# Fitting a minibinder to an OmpA family protein

The binder covers an exposed strand, a neighbouring helix and nearby loops on its target, an OmpA family protein from Saprospirales. Every structure and change in binding described here comes from computation, not measurement.

Target sequence, possibly a single domain: MKQITLLAFVFLTMPLLLPAQEDGARHNIFSIYFGGGSSYIDGQQARELYKWLDAIPDIENCEITIHSHTDDIGPLDYNERLSRMRSESAMQKLIDKGLDPSKMSIEDFGELNPVYDNSTWEGKLRNRRVDIIIWPVNT

Starting 64-residue binder: GSKTVFLKYYDTEEEAKKAGKKFIKTEGKDEGYDLFMVYYYKSNNPDAKKYALFIRKKRKKKKQ

Folding the sequences together gives this model.
Amino acid sequence: MKQITLLAFVFLTMPLLLPAQEDGARHNIFSIYFGGGSSYIDGQQARELYKWLDAIPDIENCEITIHSHTDDIGPLDYNERLSRMRSESAMQKLIDKGLDPSKMSIEDFGELNPVYDNSTWEGKLRNRRVDIIIWPVNT
Amino acid sequence: GSKTVFLKYYDTEEEAKKAGKKFIKTEGKDEGYDLFMVYYYKSNNPDAKKYALFIRKKRKKKKQ
């Protein structure tokens, strides 16, 4: 008799957690986190992204920048491609939401210019990420 | 990092791909553009062209 094993290992990132910031300019960033080697955006993060986008006034007029990162595991050219795939996945979610691609740009970093310290396991996990940056109109 | 930017909308995927290939071989080559992508965008505007062409500029290697 086969057993159904429920292995629900959800590493929920905290997209609602605001980073410690100076005034004003940083509140328009949403971060998506990935499993190692993955560019898949799970349904929970997609729903949270769309809820966040719905709360941004004049979103249709805003420029959007997408920054993508990997940890430092693997060759440089592999991680360059992986970060691009993460950016493309994020861009597709924005397009599916109805946002205009002509207002979007991507910068993929691979493992270079990491946001967190890759010498720690926690830093590696946090570097498996995309940042979606909304530029408010008139700022 | 390597930058990917919007270039232009096209009516068909084939036109967008043709333009992307041409750009990479011609005016984009000298500026380091090496890849293009095409995305479908369904606009509510019936006159809008639907295929977004993006081009990628490869990043400069980091020096230590």

Each candidate makes replacements in the incumbent, the best binder so far.

## Leu35Lys + Tyr41Gln + Lys62Arg

Problem: On the binder's second strand, Leu35 grazes target Arg84, while Tyr41 hydrogen-bonds to the target's Gly98 backbone and rests against Leu99, Asp100 and Pro101. Loop residue Lys62 has no lasting contact. Are these replacements beneficial, detrimental or neutral?

Solution: Strongly detrimental, as predicted here. No reliable bound arrangement emerges, and the blame cannot be divided.

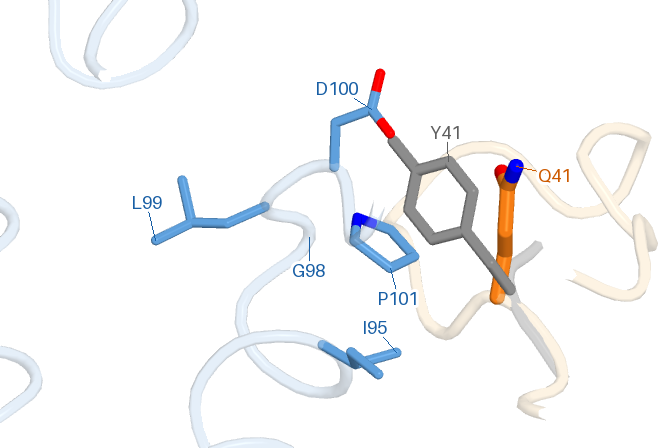
Tyr41Gln is overlaid on the incumbent's pose near target Gly98 to Pro101, with the old side chain gray, the new orange and target residues blue. Here and below, any dashes link polar atoms that lie close in one sampled model; the text counts only contacts that most of the models share.

## Tyr41Met

Problem: Only Tyr41 changes, beside the target's Gly98 to Pro101 stretch. Does methionine give better predicted affinity than the incumbent has?

Solution: No, far poorer. The binder cannot be placed with confidence. A flexible chain probably cannot substitute for a broad, hydrogen-bonding ring.

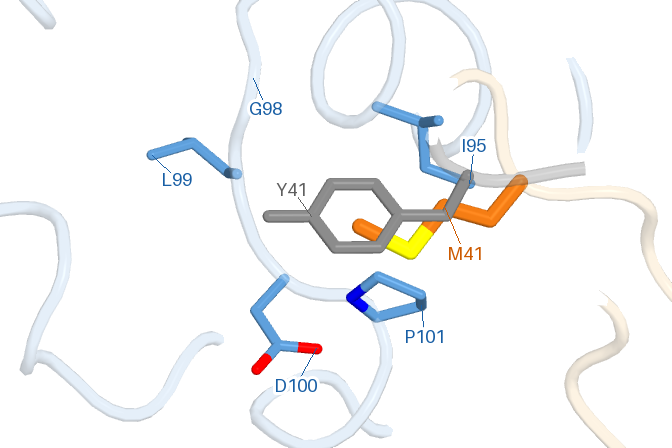
Tyr41Met appears beside target Ile95 and Gly98 to Pro101.

## Ser2Trp

Problem: First-strand Ser2 hydrogen-bonds to target Glu80 and pairs backbones with target Asp108. Briefly, what does tryptophan do to binding?

Solution: It greatly impairs predicted binding, leaving no convincing complex. The ring may be too bulky where the strands meet.

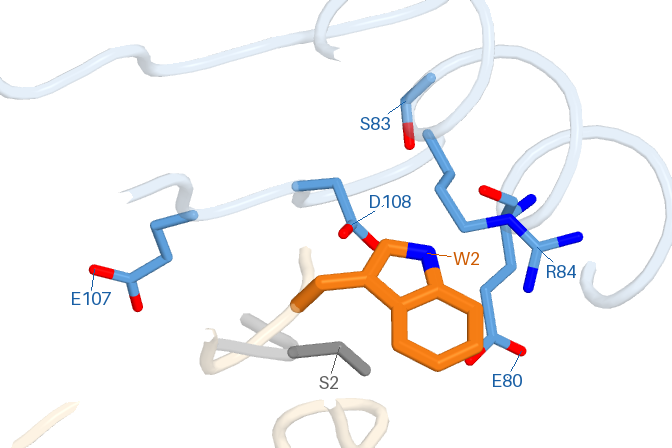
Ser2Trp is overlaid on the incumbent's pose near target Glu80, Arg84 and Asp108.

## Gly1Phe + Lys3Ile + Tyr9His

Problem: Terminal Gly1 hydrogen-bonds through its backbone to target Glu107, which first-strand Lys3 also touches. Further along, Tyr9 hydrogen-bonds to target Asp100 and lies against Pro101 and Ser102. With these replacements, does the binder hold on any differently?

Solution: Yes, its predicted hold is far weaker. Its position becomes uncertain, and no single cause can be identified.

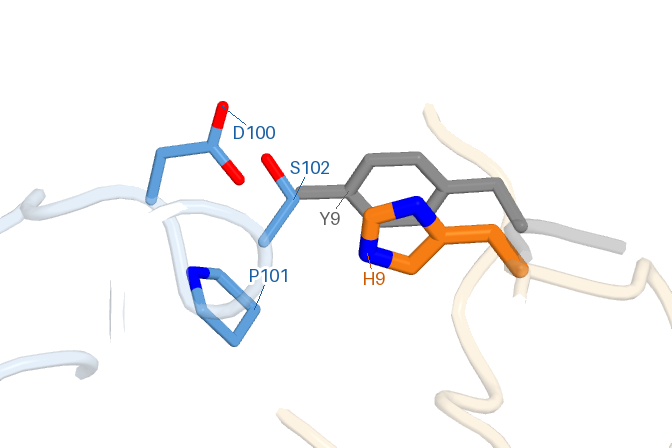
Tyr9His is shown with target Asp100, Pro101 and Ser102.

## Ser2Arg + Val5Ser + Tyr9Ile

Problem: Along the first strand, Ser2 hydrogen-bonds to target Glu80, Val5 brushes target Ser105, and Tyr9 hydrogen-bonds to target Asp100. Which label fits: beneficial, detrimental or neutral?

Solution: Detrimental, by a large computed margin, with no dependable docking. Losing the hydroxyls at positions 2 and 9 could matter, though neither loss is isolated.

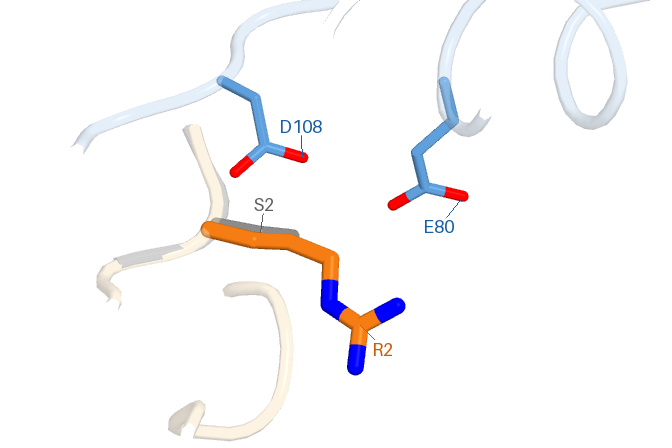
Ser2Arg is shown with target Glu80 and Asp108.

## Tyr41Trp

Problem: Tyr41 lies against target Leu99 to Pro101 and hydrogen-bonds to the Gly98 backbone. Does tryptophan give better affinity than the incumbent has?

Solution: Yes, much better predicted affinity. Trp41 keeps that packing, reaches target Ile95 and hydrogen-bonds to the target's Leu99 backbone. Its larger ring probably covers more surface while still offering a hydrogen-bond donor. This candidate becomes the incumbent.

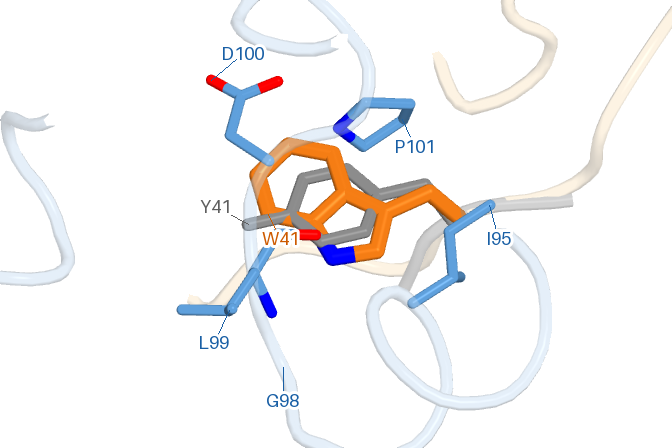
Tyr41Trp appears beside target Ile95 and Gly98 to Pro101.

## Ser2His + Phe6Tyr + Leu35Val

Problem: On the first strand, Ser2 bonds to target Glu80 and Asp108, and Phe6 rests on target Ser102. Second-strand Leu35 skims target Arg84. In short, what happens to binding?

Solution: Modelled binding suffers badly, with no trustworthy placement. Crowding at position 2 would fit the Ser2Trp result, but the other replacements may contribute.

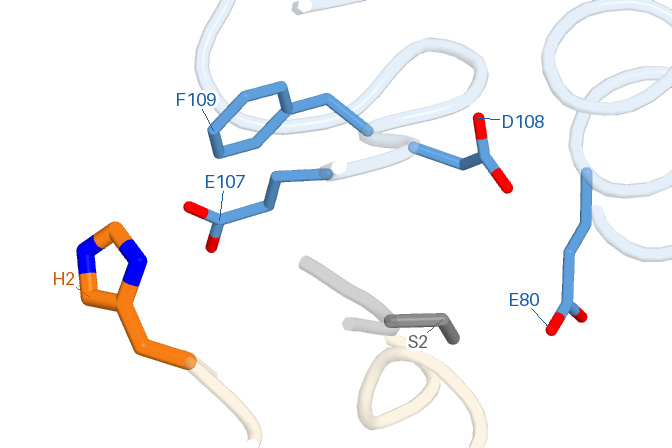
Ser2His is overlaid on the incumbent's pose near target Glu80 and Glu107 to Phe109.

## Trp41Tyr + Arg56Lys + Arg59Lys

Problem: Trp41 covers target Ile95 and Leu99 to Pro101. Third-strand Arg56 and loop residue Arg59 both form salt bridges with target Glu80. Does swapping in this candidate change the binder's hold?

Solution: Yes, the predicted hold weakens sharply, and no clear arrangement remains. Giving up tryptophan probably hurts. The lysines preserve charge, but their separate effects are unknown.

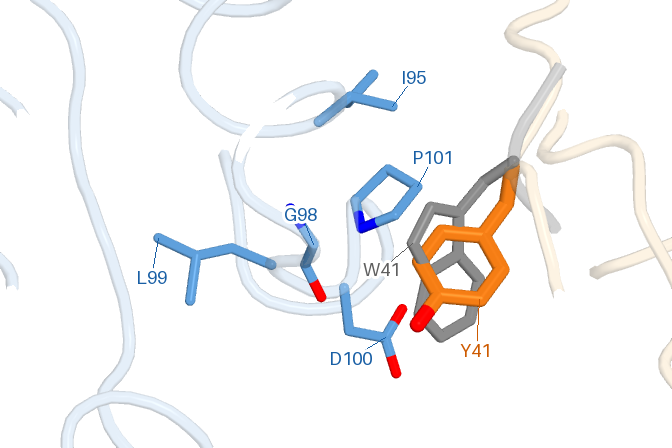
Trp41Tyr is overlaid on the incumbent's pose near target Ile95 and Gly98 to Pro101.

## Phe23Tyr + Lys49Asn + Arg59Ser

Problem: Helix residue Phe23 and third-strand Lys49 make no steady contact with the target. Arg59 forms a salt bridge with target Glu80 and touches target Leu112. Is this set beneficial, detrimental or neutral?

Solution: Highly beneficial in the prediction, and all three replacements join the incumbent. None of the new residues steadily touches the target. Elsewhere, binder Tyr9 gains a hydrogen bond to the target's Ser102 backbone but leaves Pro101, and binder Trp41 leaves target Ile95. These contacts do not explain the gain, and no replacement can take sole credit.

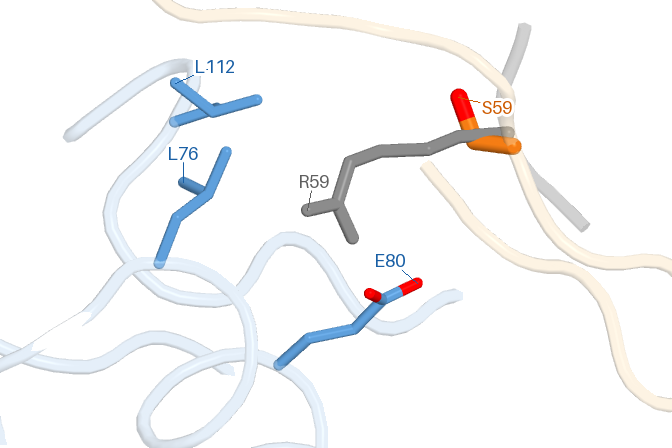
Arg59Ser is shown with target Leu76, Glu80 and Leu112.

## Gly1Met + Tyr39His + Arg56Gln

Problem: Gly1 bonds to target Glu107, and second-strand Tyr39 lies on the target helix at Met91 and Ile95. Arg56 pairs with target Glu80 while leaning on the like-charged Arg84. Does this candidate beat the incumbent's affinity?

Solution: No, its expected affinity is far poorer, and its placement is unresolved. Reduced hydrophobic cover and a lost salt bridge are both plausible causes.

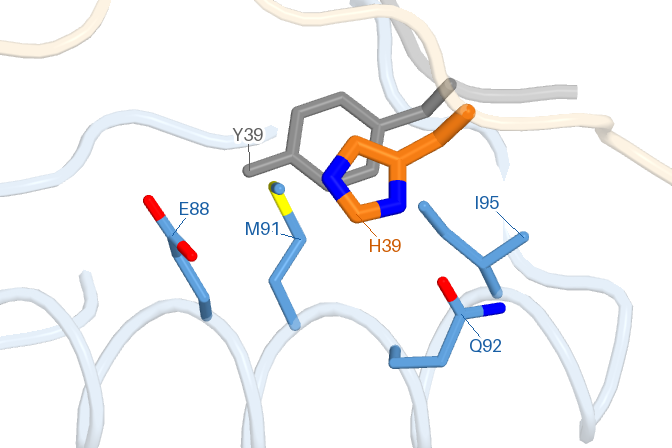
Tyr39His appears beside target Glu88, Met91, Gln92 and Ile95.

## Trp41Gln

Problem: Trp41 now spans target Gly98 to Pro101, hydrogen-bonding to the Gly98 and Leu99 backbones. Briefly, how does glutamine affect binding?

Solution: It severely impairs predicted binding, yielding no credible complex. Glutamine can also donate hydrogen bonds, which suggests that the ring's broad surface matters.

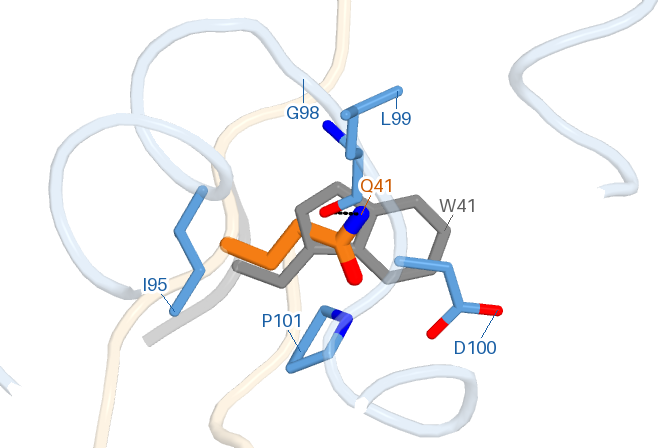
Trp41Gln appears beside target Ile95 and Gly98 to Pro101.

## Lys3Leu + Tyr39Phe + Arg56Met

Problem: Across the binder's sheet, Lys3 touches target Glu107, Tyr39 covers target Met91 and Ile95, and Arg56 pairs with target Glu80. Does this candidate hold on any differently?

Solution: Yes, it is predicted to hold far less well, with no settled position. Each replacement removes a charge or hydroxyl, so lost polarity may be responsible.

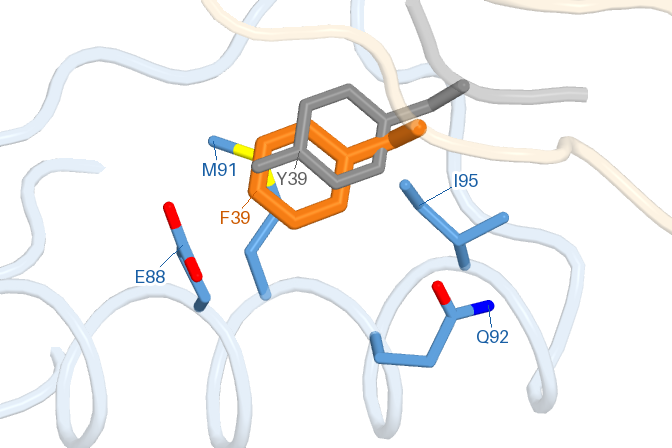
Tyr39Phe appears beside target Glu88, Met91, Gln92 and Ile95.

## Phe6Met

Problem: First-strand Phe6 sits against target Ser102. Is methionine beneficial, detrimental or neutral?

Solution: Very detrimental to computed binding, and no new contacts can be trusted. Both residues are hydrophobic, so the ring's shape or rigidity probably counts.

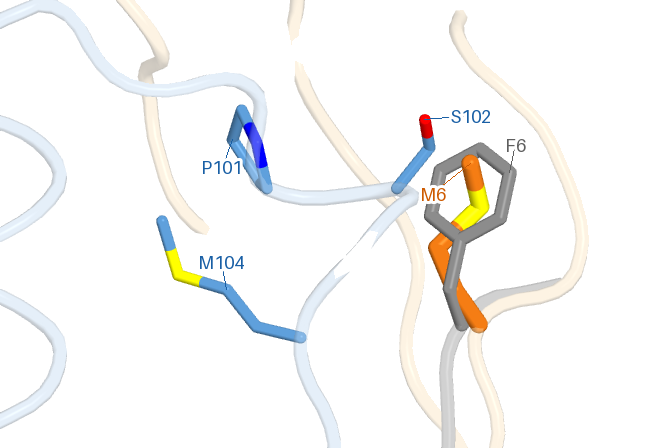
Phe6Met is overlaid on the incumbent's pose near target Pro101, Ser102 and Met104.

## Arg56Pro

Problem: Third-strand Arg56 forms a salt bridge with target Glu80 and rests against target Arg84. Does proline give better affinity than the incumbent has?

Solution: No, much poorer predicted affinity. Pro56 has no lasting target contact. Binder Tyr9, Met37 and Phe54 gain packing against target Pro101, Glu88 and Met104, respectively. However, binder Thr4 and Trp41 lose packing against target Ile106 and Leu99, and Tyr9 loses its bond to the target's Ser102 backbone. Besides removing the salt bridge, proline probably distorts the strand and shifts the interface.

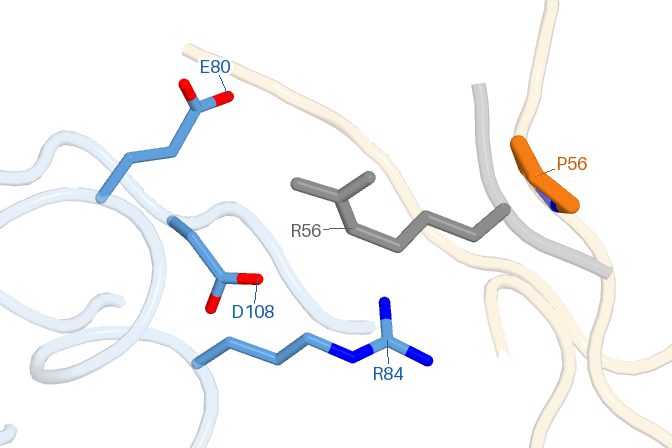
Arg56Pro is shown with target Glu80, Arg84 and Asp108.

## Phe6Gln

Problem: Phe6, against target Ser102, becomes a polar amide. In brief, what is the effect on binding?

Solution: Predicted binding is heavily impaired, and the binder's placement is doubtful. As with methionine, losing the flat ring is a likely reason.

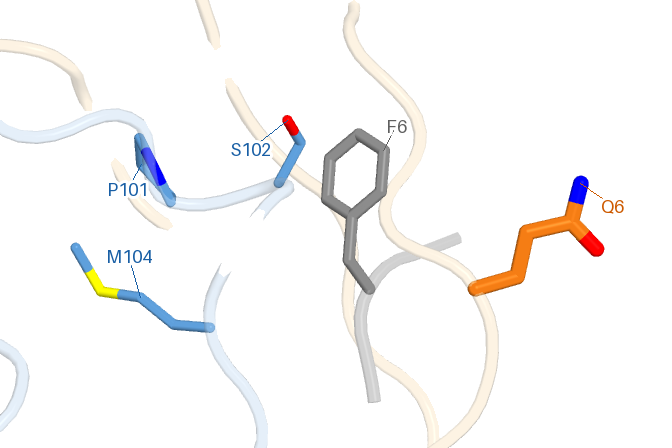
Phe6Gln is overlaid on the incumbent's pose near target Pro101, Ser102 and Met104.

## Val5Ala + Tyr40Leu + Arg56Ala

Problem: First-strand Val5 and second-strand Tyr40 only graze target Ser105 and Ile95, respectively, while Arg56 pairs with target Glu80. With these smaller side chains, does the binder hold on differently?

Solution: Yes, its modelled hold is far worse, without a reliable bound structure. The missing salt bridge or a less stable binder sheet could explain this.

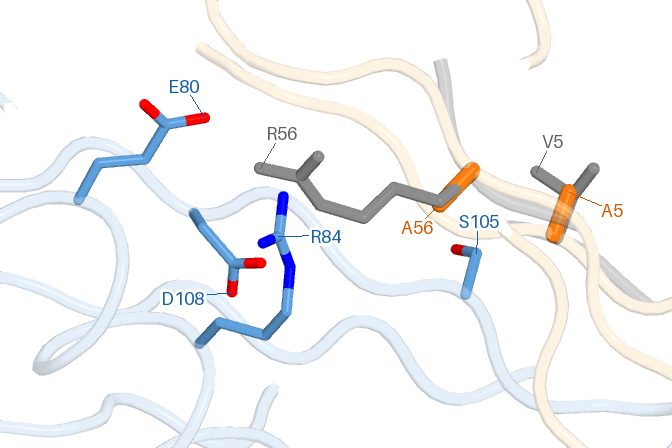
Arg56Ala and Val5Ala are shown with target Glu80, Arg84, Ser105 and Asp108.

## The resulting design

The best design is Phe23Tyr + Tyr41Trp + Lys49Asn + Arg59Ser. It is predicted to bind far better than the start, through a confidently modelled interface.

Final sequence: GSKTVFLKYYDTEEEAKKAGKKYIKTEGKDEGYDLFMVYYWKSNNPDANKYALFIRKKSKKKKQ

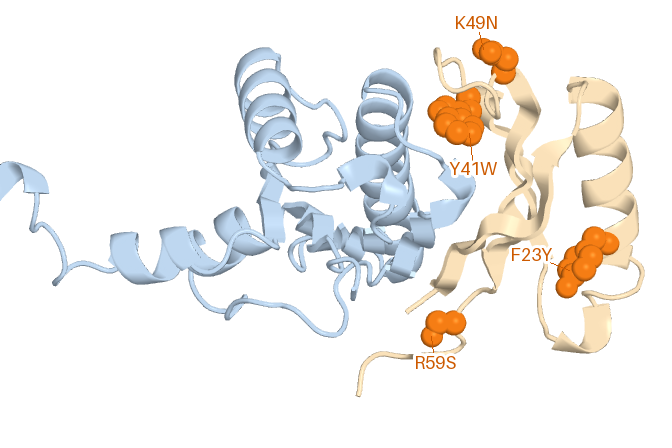
The whole complex shows the target in pale blue and the binder in pale orange, with side chains that differ from the start as orange spheres.

## What this target wants

The predictions favor a large aromatic hydrogen-bond donor at binder position 41, against target Gly98 to Pro101. Tryptophan does best among those tried, ahead of tyrosine.

They also favor keeping the first strand, where binder Ser2 and Thr4 pair backbones with target Asp108 and Ile106. A small polar residue appears to suit position 2, and phenylalanine position 6.

Other features belong to the best model but lack isolated tests. Binder Tyr9 hydrogen-bonds to target Asp100 and Ser102, while binder Tyr39, Ala52 and Phe54 cover the target's hydrophobic Met91, Ile95 and Pro101. Binder Lys63 pairs with target Glu111.

Arg56, opposite target Glu80, seems worth keeping, although only proline is tried there alone. The salt bridge from binder Arg59 appears dispensable, at least alongside Phe23Tyr + Lys49Asn.

The predictions argue against bulk at binder position 2, flexible non-aromatic side chains at 6 and 41, and proline at 56.